# Design review of a minibinder against a cyclase/dehydrase

On the cyclase/dehydrase from Amycolatopsis decaplanina, the binder covered a pocket rich in aromatic side chains, the loops around it, and a neighbouring helix bearing both charged and nonpolar groups. The 91-residue minibinder laid its helices across the loops and helix, and its C-terminal tail reached into the pocket.

Target sequence: MPANIDNTIHIDAPIDFVWRMTNEVESWPSLFSEYESVNVLHREGSTIRFRLSTKPDADGTTWTWVSDRTADEQNRTVHAHRVETGPFRFMNIRWFYTESGTGTKMRWAQEFSMRPDAKVDDETMAEHLQRRTVAQMAHVKKKVEEEFRRSPRARA

Starting binder sequence: QEKKKKEEEEFIEKLNKLFKNAKKGGYKPTEADAKLLTRAFNFIKSSDDDFEDLKMMFKILLSDYPPLYDIFVKHNGDGDVPSFLFFFFVV

Here is the predicted structure of the unmutated complex.
Amino acid sequence: MPANIDNTIHIDAPIDFVWRMTNEVESWPSLFSEYESVNVLHREGSTIRFRLSTKPDADGTTWTWVSDRTADEQNRTVHAHRVETGPFRFMNIRWFYTESGTGTKMRWAQEFSMRPDAKVDDETMAEHLQRRTVAQMAHVKKKVEEEFRRSPRARA
Amino acid sequence: QEKKKKEEEEFIEKLNKLFKNAKKGGYKPTEADAKLLTRAFNFIKSSDDDFEDLKMMFKILLSDYPPLYDIFVKHNGDGDVPSFLFFFFVV
């Protein structure tokens, strides 16, 4: 049975700003703490296929994978999945944005299962991803709010 | 190649046991835990092989259990062990 992780965070910035900043995938190395590069391999309409690479660990290891991602600005939703599944049998990702007062609720939902031969099981990975997702959402919130505060949005 | 595969499996088994211990409330890292983590780290560093499962388990342990990270860093001292990154799948 697939594992599911679902997290929501409140960002004190308007939804248009949050959407733009979090969906500029080439800027993700500045937005996320763990990523080194994003290379867009193919664009077709609102769908991209991209390669994401992490910063190297102390042992020199980098992790890289390819995903497909479709952003629907009208509905403020994102759907993505890993094309190169690595340790997963599958990994499906959805993002949802809604207005909340003058701010934004940003929700990240992840559905996955591990490969049958993986030595880390679904439960262990789900606990890990839950901790890392909460940490990254907090990091993204801080980055987006800092950028909003220094942006010229007050002049619009 | 066969010897290194067997070594990886032995590390995975020992790290799984450490996982289970680390999840318990009141768990305190031991010097043996630090030595195990150090041997696994050196095995990963010295290997040209992928060993994806071992790398993943090792990183999950250090990222999720700060007392294990702290004793690992202390055991390997002198600033030769930078912060670990763990890949993330929200994207």
């Amino acid at each position: 049975m697939p594992a599911n992780i679902d997290n929501t965070i409140h960002i004190d910035a308007p939804i248009d700003f949050v959407w733009r900043m979090t969906n500029e995938v080439e800027s993700w190395p500045s937005l996320f703490s763990e990523y080194e590069s994003v290379n867009v391999l193919h664009r077709e309409g609102s769908t991209i296929r991209f390669r994401l690479s992490t910063k190297p660990d102390a042992d020199g290891t980098t992790w890289t994978w390819v995903s497909d991602r479709t952003a629907d600005e009208q509905n403020r939703t994102v759907h993505a999945h890993r094309v190169e599944t690595g340790p997963f049998r599958f990994m499906n990702i959805r993002w949802f944005y809604t207005e909340s007062g003058t701010g934004t609720k940003m929700r990240w939902a992840q559905e996955f299962s591990m490969r049958p031969d993986a030595k880390v099981d679904d439960e262990t990975m789900a606990e890990h991803l839950q901790r890392r997702t909460v940490a990254q959402m907090a990091h993204v919130k801080k980055k987006v709010e800092e950028e909003f505060r220094r942006s010229p949005r007050a002049r619009a | 190649q066969e010897k290194k595969k067997k070594e990886e499996e032995e590390f995975i088994e020992k790290l799984n046991k450490l996982f289970k211990n680390a999840k318990k409330g009141g768990y305190k890292p031991t010097e043996a835990d630090a030595k195990l983590l150090t041997r696994a780290f050196n095995f990963i560093k010295s290997s040209d092989d992928d060993f994806e499962d071992l790398k993943m388990m090792f990183k999950i342990l250090l990222s999720d259990y700060p007392p294990l990270y702290d004793i690992f860093v202390k055991h390997n001292g002198d600033g030769d062990v930078p912060s670990f990154l763990f890949f993330f799948f929200v994207v």

All structures and effects described here were predicted by a model, and none was tested experimentally. Each design was made from the current lead, initially the starting binder, and changed positions always refer to the binder.

## The helical face and adjoining loop

The first design changed I to Y at position 60 and P to Y at position 82. In helix 3, I60 had rested against target V120 and H128, while loop residue P82 had grazed target A58. Benchmarked against the current lead, the variant ranked far lower for predicted binding. It could not be placed reliably on the target, so crowding by the larger ring at 60 remained only a possible cause.

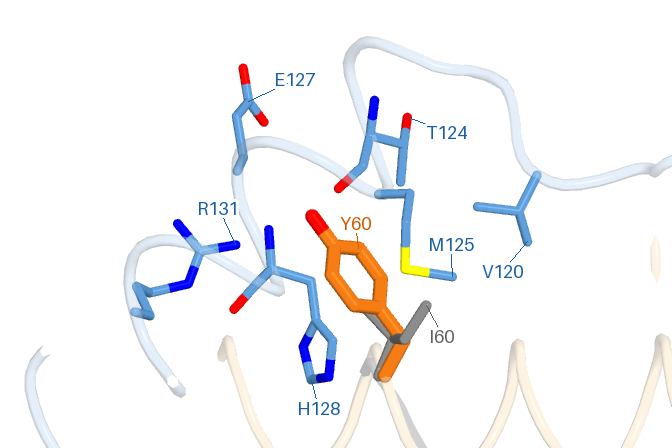
I to Y at position 60, overlaid on the earlier pose near target V120, M125 and H128, with the old side chain gray, the new one orange and target residues blue. Here and below, any dashes link polar atoms that lie close in one sampled model; only those that persist from model to model count as bonds in the text.

Next came M to I at position 56 and M to L at position 57, both in helix 3. M56 had contacted target P87, V120 and M125, and M57 had brushed target K119 and V120. Scored against the target, this design showed a predicted gain in affinity and became the current lead. I56 met target W63 and P87, L57 settled on target V120, and binder E52 gained a salt bridge to target R115. Branched side chains, being less flexible than methionine, may have cost less to order on binding.

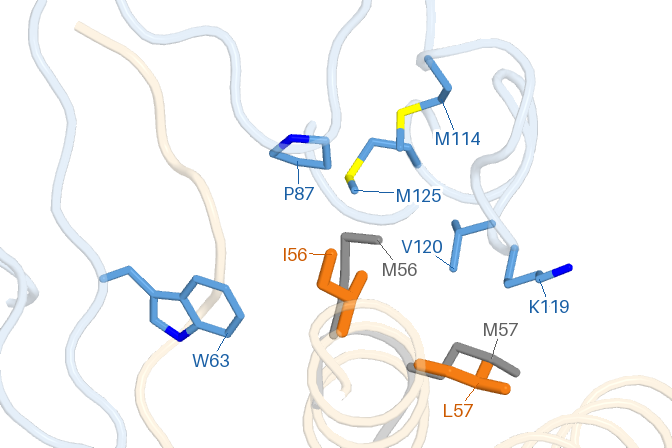
M to I at position 56 and M to L at position 57, with target W63, P87 and V120.

N to E at position 16, in helix 1, accompanied D to Q at position 64, in helix 3. N16 had scarcely reached target K119, while D64 had made a hydrogen bond to target H128 and a salt bridge to R131. Predicted binding held about steady, and neither change was kept. E16 remained marginal, and Q64 hydrogen-bonded to target E127 and R131. Those bonds, with new ones from binder S63 to target R131, may have offset the salt bridges lost at binder positions 64 and 23.

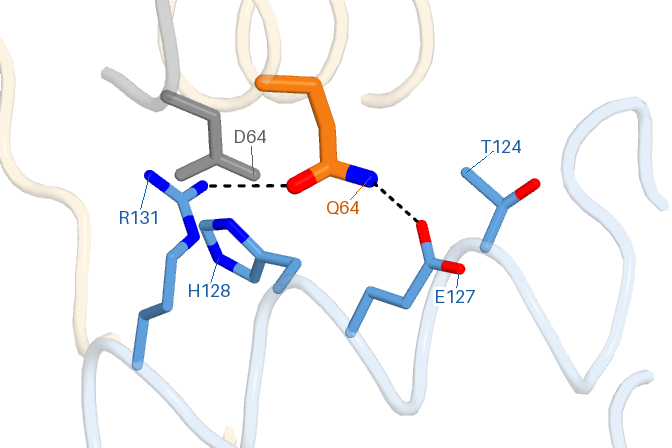
D to Q at position 64, with target E127, H128 and R131.

Another design changed N to Q at position 16, at the fringe of target K119, and D to E at position 80, a loop site without a stable target contact. Computed affinity improved, and both changes were carried forward. Q16 hydrogen-bonded to the backbone of target K119, and binder F88 regained contacts with target Y35 and W108. E80 still had no steady partner, making the longer amide the likelier contributor, although it was never tested alone.

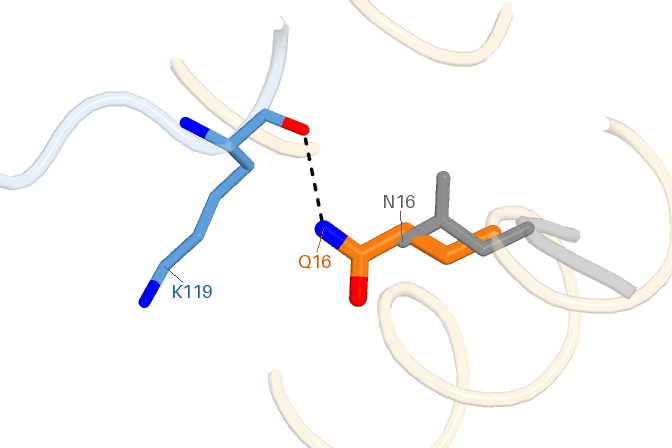
N to Q at position 16, beside target K119.

Within helix 3, D to E at position 53 was paired with I to H at position 60. D53 had formed a salt bridge with target R115 and leaned on K119, while I60 had nestled among target V120, M125 and H128. Against the current lead, the pair ranked far lower for modelled binding. No dependable pose emerged, but a polar ring was plausibly a poor substitute for isoleucine on this largely nonpolar patch.

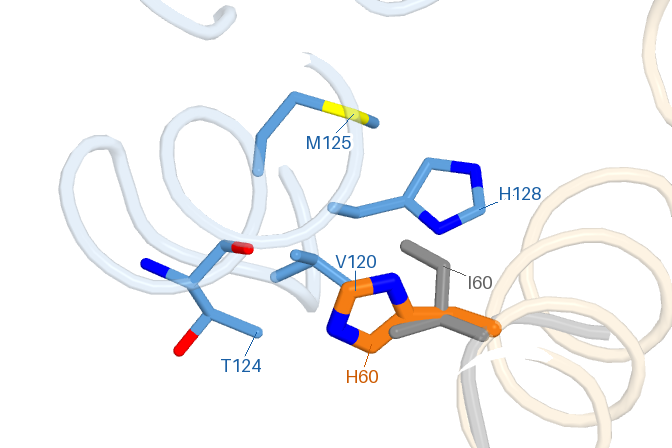
I to H at position 60, overlaid on the earlier pose near target V120, M125 and H128.

## Helix 3, its neighbours and the tail

The following design changed K to I at position 55 and F to K at position 86. Binder K55 had hydrogen-bonded to target T61 and lain against W63. In the tail, F86 had covered target R132 and made a backbone bond to E34. The variant scored as a predicted loss in affinity. I55 retained only target W63, and K86 turned to target D57. Either the lost hydrogen bonds or the removal of the ring from the arginine could have been responsible.

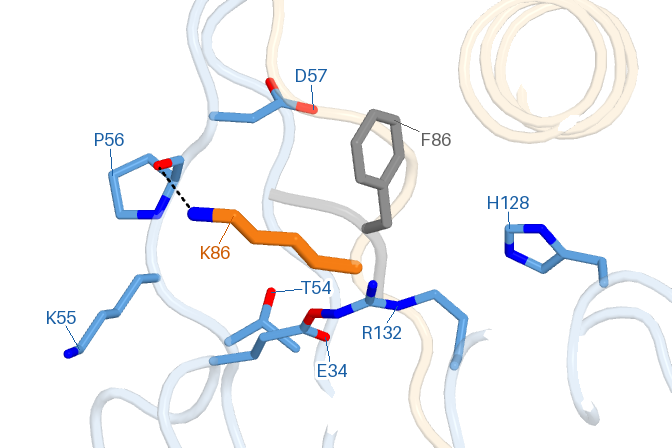
F to K at position 86, with target E34, D57 and R132.

I to K at position 60 came with D to E at position 64. I60 had covered target V120, M125 and H128, and D64 had engaged target H128 and R131. Predicted binding deteriorated sharply versus the current lead. The complex was too uncertain to assign contacts, though burying a lysine charge against valine and methionine would probably be costly.

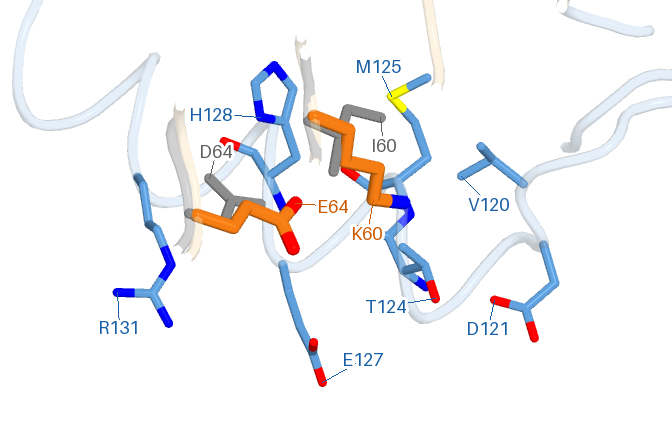
I to K at position 60 and D to E at position 64, overlaid on the earlier pose near target V120, H128 and R131.

K to N at position 59 was combined with V to I at position 91. K59 had formed salt bridges with target D57 and D59 and touched W63, while the terminal V91 had sat among target W28, F32 and W95. Expected affinity was roughly maintained, and the current lead stayed. N59 only skimmed target D57, while I91 kept target W28 and F32 and added backbone bonds to W65 and S67. Either the salt bridges mattered little or the tail compensated.

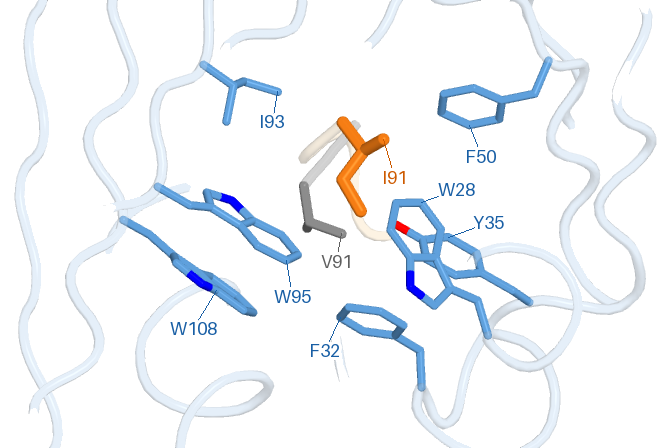
V to I at position 91, among target W28, F32 and W95.

The next pair was I to T at position 12 and K to R at position 55. In helix 1, I12 had touched target K119, and binder K55 had engaged target T61 and W63. Compared with the current lead, the design ranked about equally for predicted binding and was not adopted. T12 still reached target K119, and R55 preserved the bond to target T61 and the contact with W63, suggesting that arginine could do lysine's job.

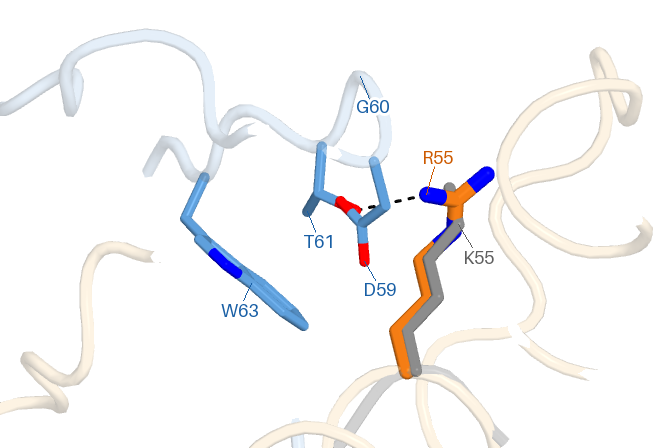
K to R at position 55, with target T61 and W63.

Helix 3 then received L to Y at position 57 and K to Y at position 59. L57 had rested on target V120, and K59 had paired with target D57 and D59. Scoring predicted a large loss in affinity. Y57 touched target K119 and V120, and Y59 lay on target D57 and A58 without salt bridges. Binder F41, K45 and F84 lost contacts with that same loop, so the added bulk may have disturbed the surrounding fit.

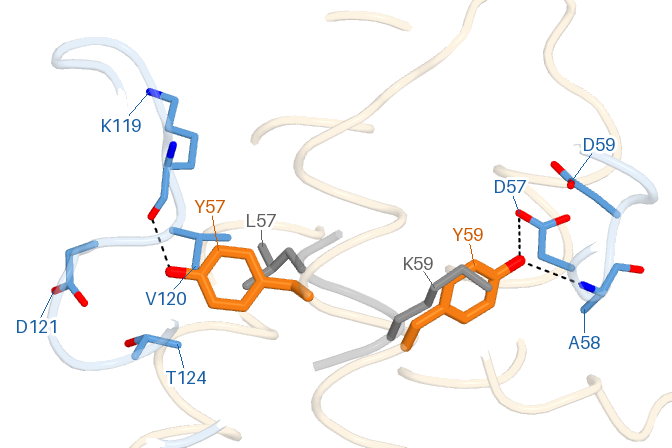
L to Y at position 57 and K to Y at position 59, with target D57, A58, K119 and V120.

I to Q at position 12 and I to T at position 60 replaced one isoleucine on target K119 and another on target V120, M125 and H128. Modelled binding fell far below that of the current lead. Q12 kept its contact, but T60 no longer reached target M125, and binder E52 lost its salt bridge to target R115. Since position 12 had already accepted a polar residue, suspicion fell on the smaller, more polar side chain at 60.

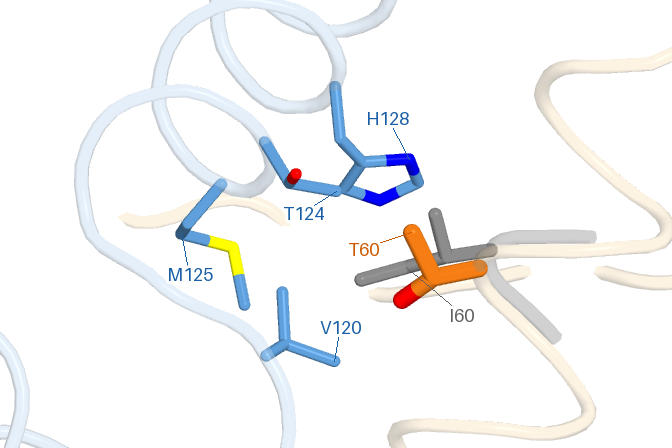
I to T at position 60, with target V120, M125 and H128.

F to Y at position 41, in helix 2, was tried with L to S at position 57. F41 had lain across target A58 and D59, and L57 against target V120. Predicted affinity worsened. Y41 held only target D59, and S57 hardly reached target V120. Both sites gave up nonpolar contact, a likely reason for the decline.

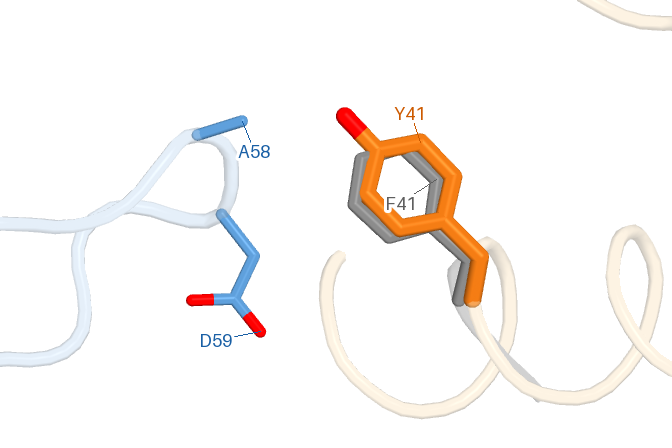
F to Y at position 41, beside target A58 and D59.

## The tail, the pocket and its rim

In the tail, S to K at position 83 accompanied F to D at position 87. S83 had lacked a steady partner, while F87 had touched target W63 and made a backbone bond to E34. Benchmarked against the current lead, the design ranked higher for predicted binding and replaced it. D87 formed a salt bridge with target R132 and a hydrogen bond with Q136, apparently outweighing the like charge of nearby E34. K83 bonded backbone to backbone with target A58, and binder F88 shifted from target W108 to T54, W63 and W65. The contributions of the two changes were not separated.

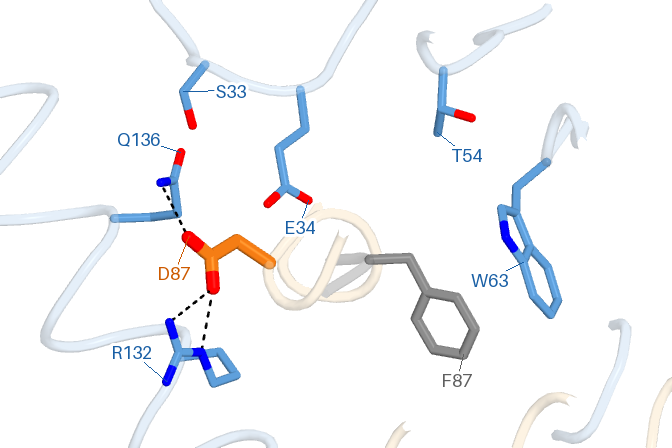
F to D at position 87, with target E34, W63, R132 and Q136.

F to G at position 19 and F to N at position 89 followed. In helix 1, F19 had contacted target T124, and in the tail, F89 had pressed against target R82, P87 and F88. The variant showed a computed loss in affinity. G19 made no lasting contact, and N89 only brushed target W65, M91 and L129. Binder F86 and D87 also lost their backbone bonds to target E34, suggesting that the ring at 89 had helped seat the tail.

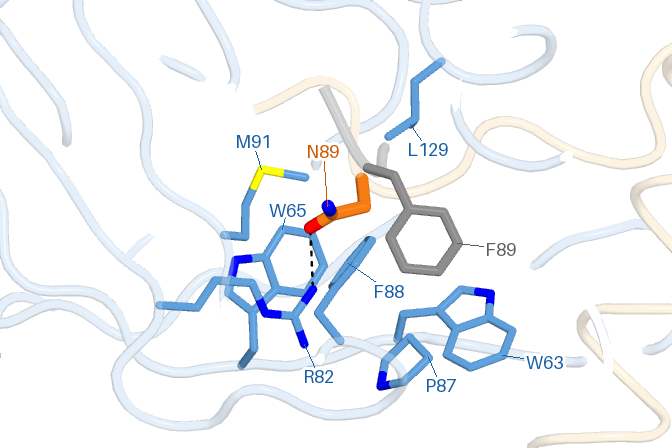
F to N at position 89, with target W65, R82, P87 and F88.

D to M at position 53 was joined by D to H at position 87. The aspartates had formed salt bridges with target R115 and R132, respectively. Predicted binding deteriorated greatly versus the current lead. M53 lay against target P87, A118 and K119, while H87 made only glancing contact with target E34 and R132. The new nonpolar contacts probably could not repay the loss of both charge pairs.

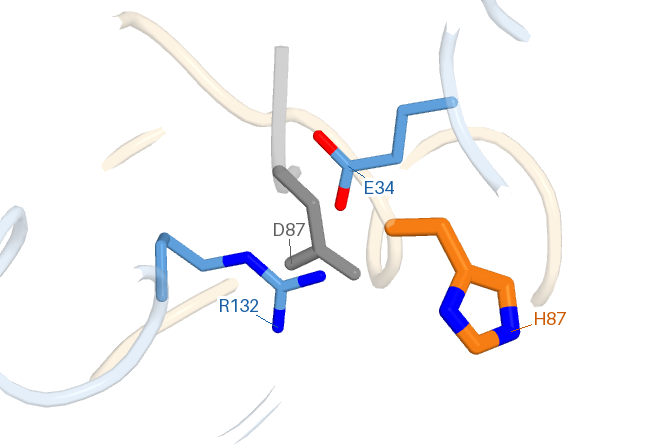
D to H at position 87 near target E34 and R132, with the old binder overlaid on the new pose.

Another design changed K to N at position 83 and F to H at position 84. Both had engaged target A58, K83 through its backbone and F84 through packing. Modelled affinity worsened. Neither new residue held a steady contact, and binder L85 lost its backbone bond to target D57. This stretch of the tail seemed to have loosened from the target loop.

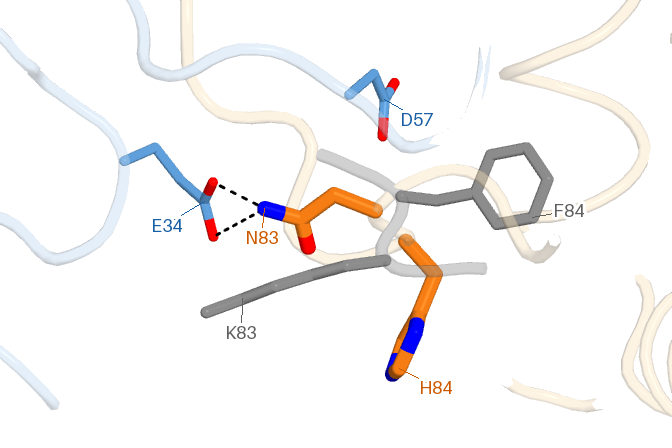
K to N at position 83 and F to H at position 84 near target E34 and D57, with the old binder overlaid on the new pose.

K to F at position 45 was paired with D to E at position 87. In helix 2, K45 had touched target D59, while D87 had bonded to target E34, R132 and Q136. Set against the current lead, the variant ranked far lower for predicted binding. E87 stayed near the like-charged target E34 but lost those bonds, perhaps because its extra carbon misplaced the acid. F45 still touched target D59, but binder F41 and I44 lost hold of that loop, so either change could have contributed.

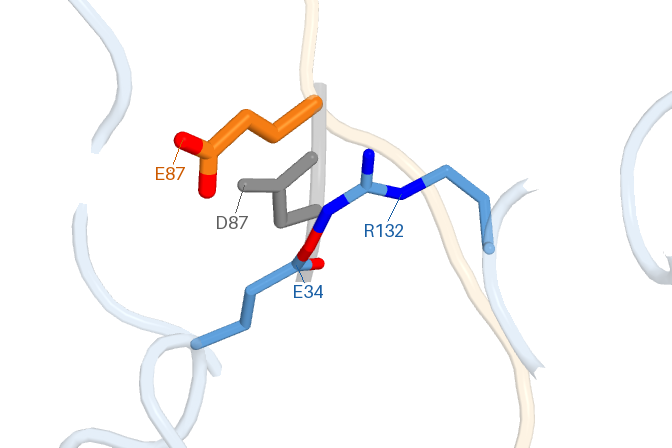
D to E at position 87 near target E34 and R132, with the old binder overlaid on the new pose.

K to L at position 55 came with F to Y at position 88. Binder K55 had engaged target T61 and W63, and binder F88 had sat among target Y35, T54, W63 and W65, with backbone bonds to E34 and Y35. Scored against the target, the design showed a large predicted loss in affinity. Y88 hydrogen-bonded to target R82 but gave up those backbone bonds, as though its hydroxyl had drawn the tail out of position. L55, like isoleucine earlier, could not bond to target T61.

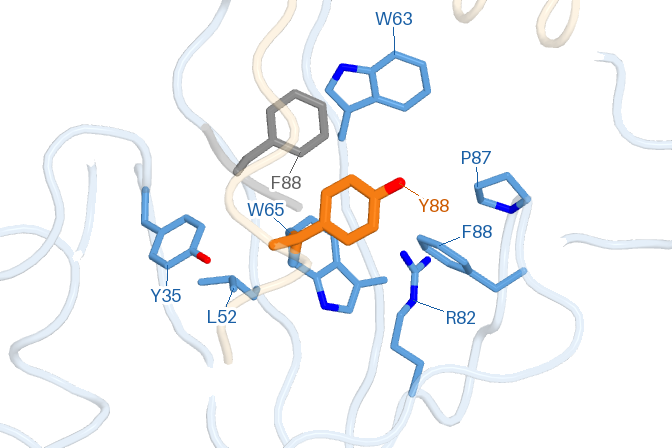
F to Y at position 88, with target Y35, W63, W65 and R82.

## The interface as a whole

The best design carried N to Q at position 16, M to I at 56, M to L at 57, D to E at 80, S to K at 83 and F to D at 87. It ranked far above the start for predicted binding, and its interface was modelled with confidence.

Final binder sequence: QEKKKKEEEEFIEKLQKLFKNAKKGGYKPTEADAKLLTRAFNFIKSSDDDFEDLKILFKILLSDYPPLYDIFVKHNGDGEVPKFLFDFFVV

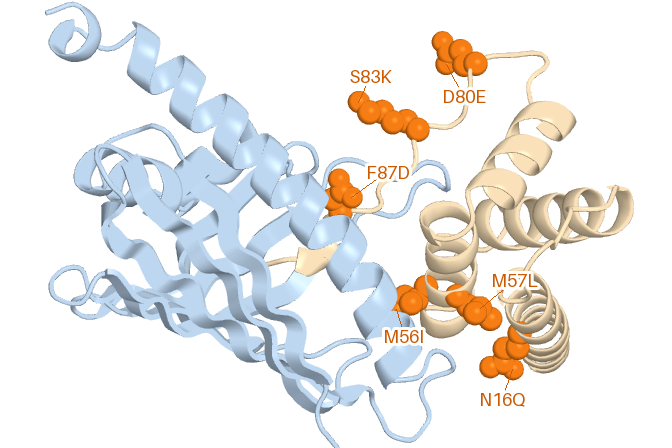
The whole final complex, with the target pale blue, the binder pale orange and side chains that differ from the start as orange spheres.

Because changes came in pairs, preferences at single positions remained inferences. On binder helix 3, the predictions favored medium-sized, branched nonpolar residues at 56, 57 and 60, facing target W63, P87, V120 and M125. Every design that replaced I60 fared far worse. Around this patch they favored glutamine at 16, aspartate at 53 and a long hydrogen-bond donor, lysine or arginine, at 55. Positions 12, 59, 64 and 91 allowed some variation.

In the tail, the predictions favored phenylalanine at 84, 86, 88 and 89, a short acid at 87 facing target R132 and Q136, and intact backbone bonds to target E34, Y35, D57 and A58, the last made by binder K83. They weighed against polar or aromatic residues at 60, serine or tyrosine at 57, aliphatic residues at 55, histidine or glutamate at 87, and tyrosine at 88.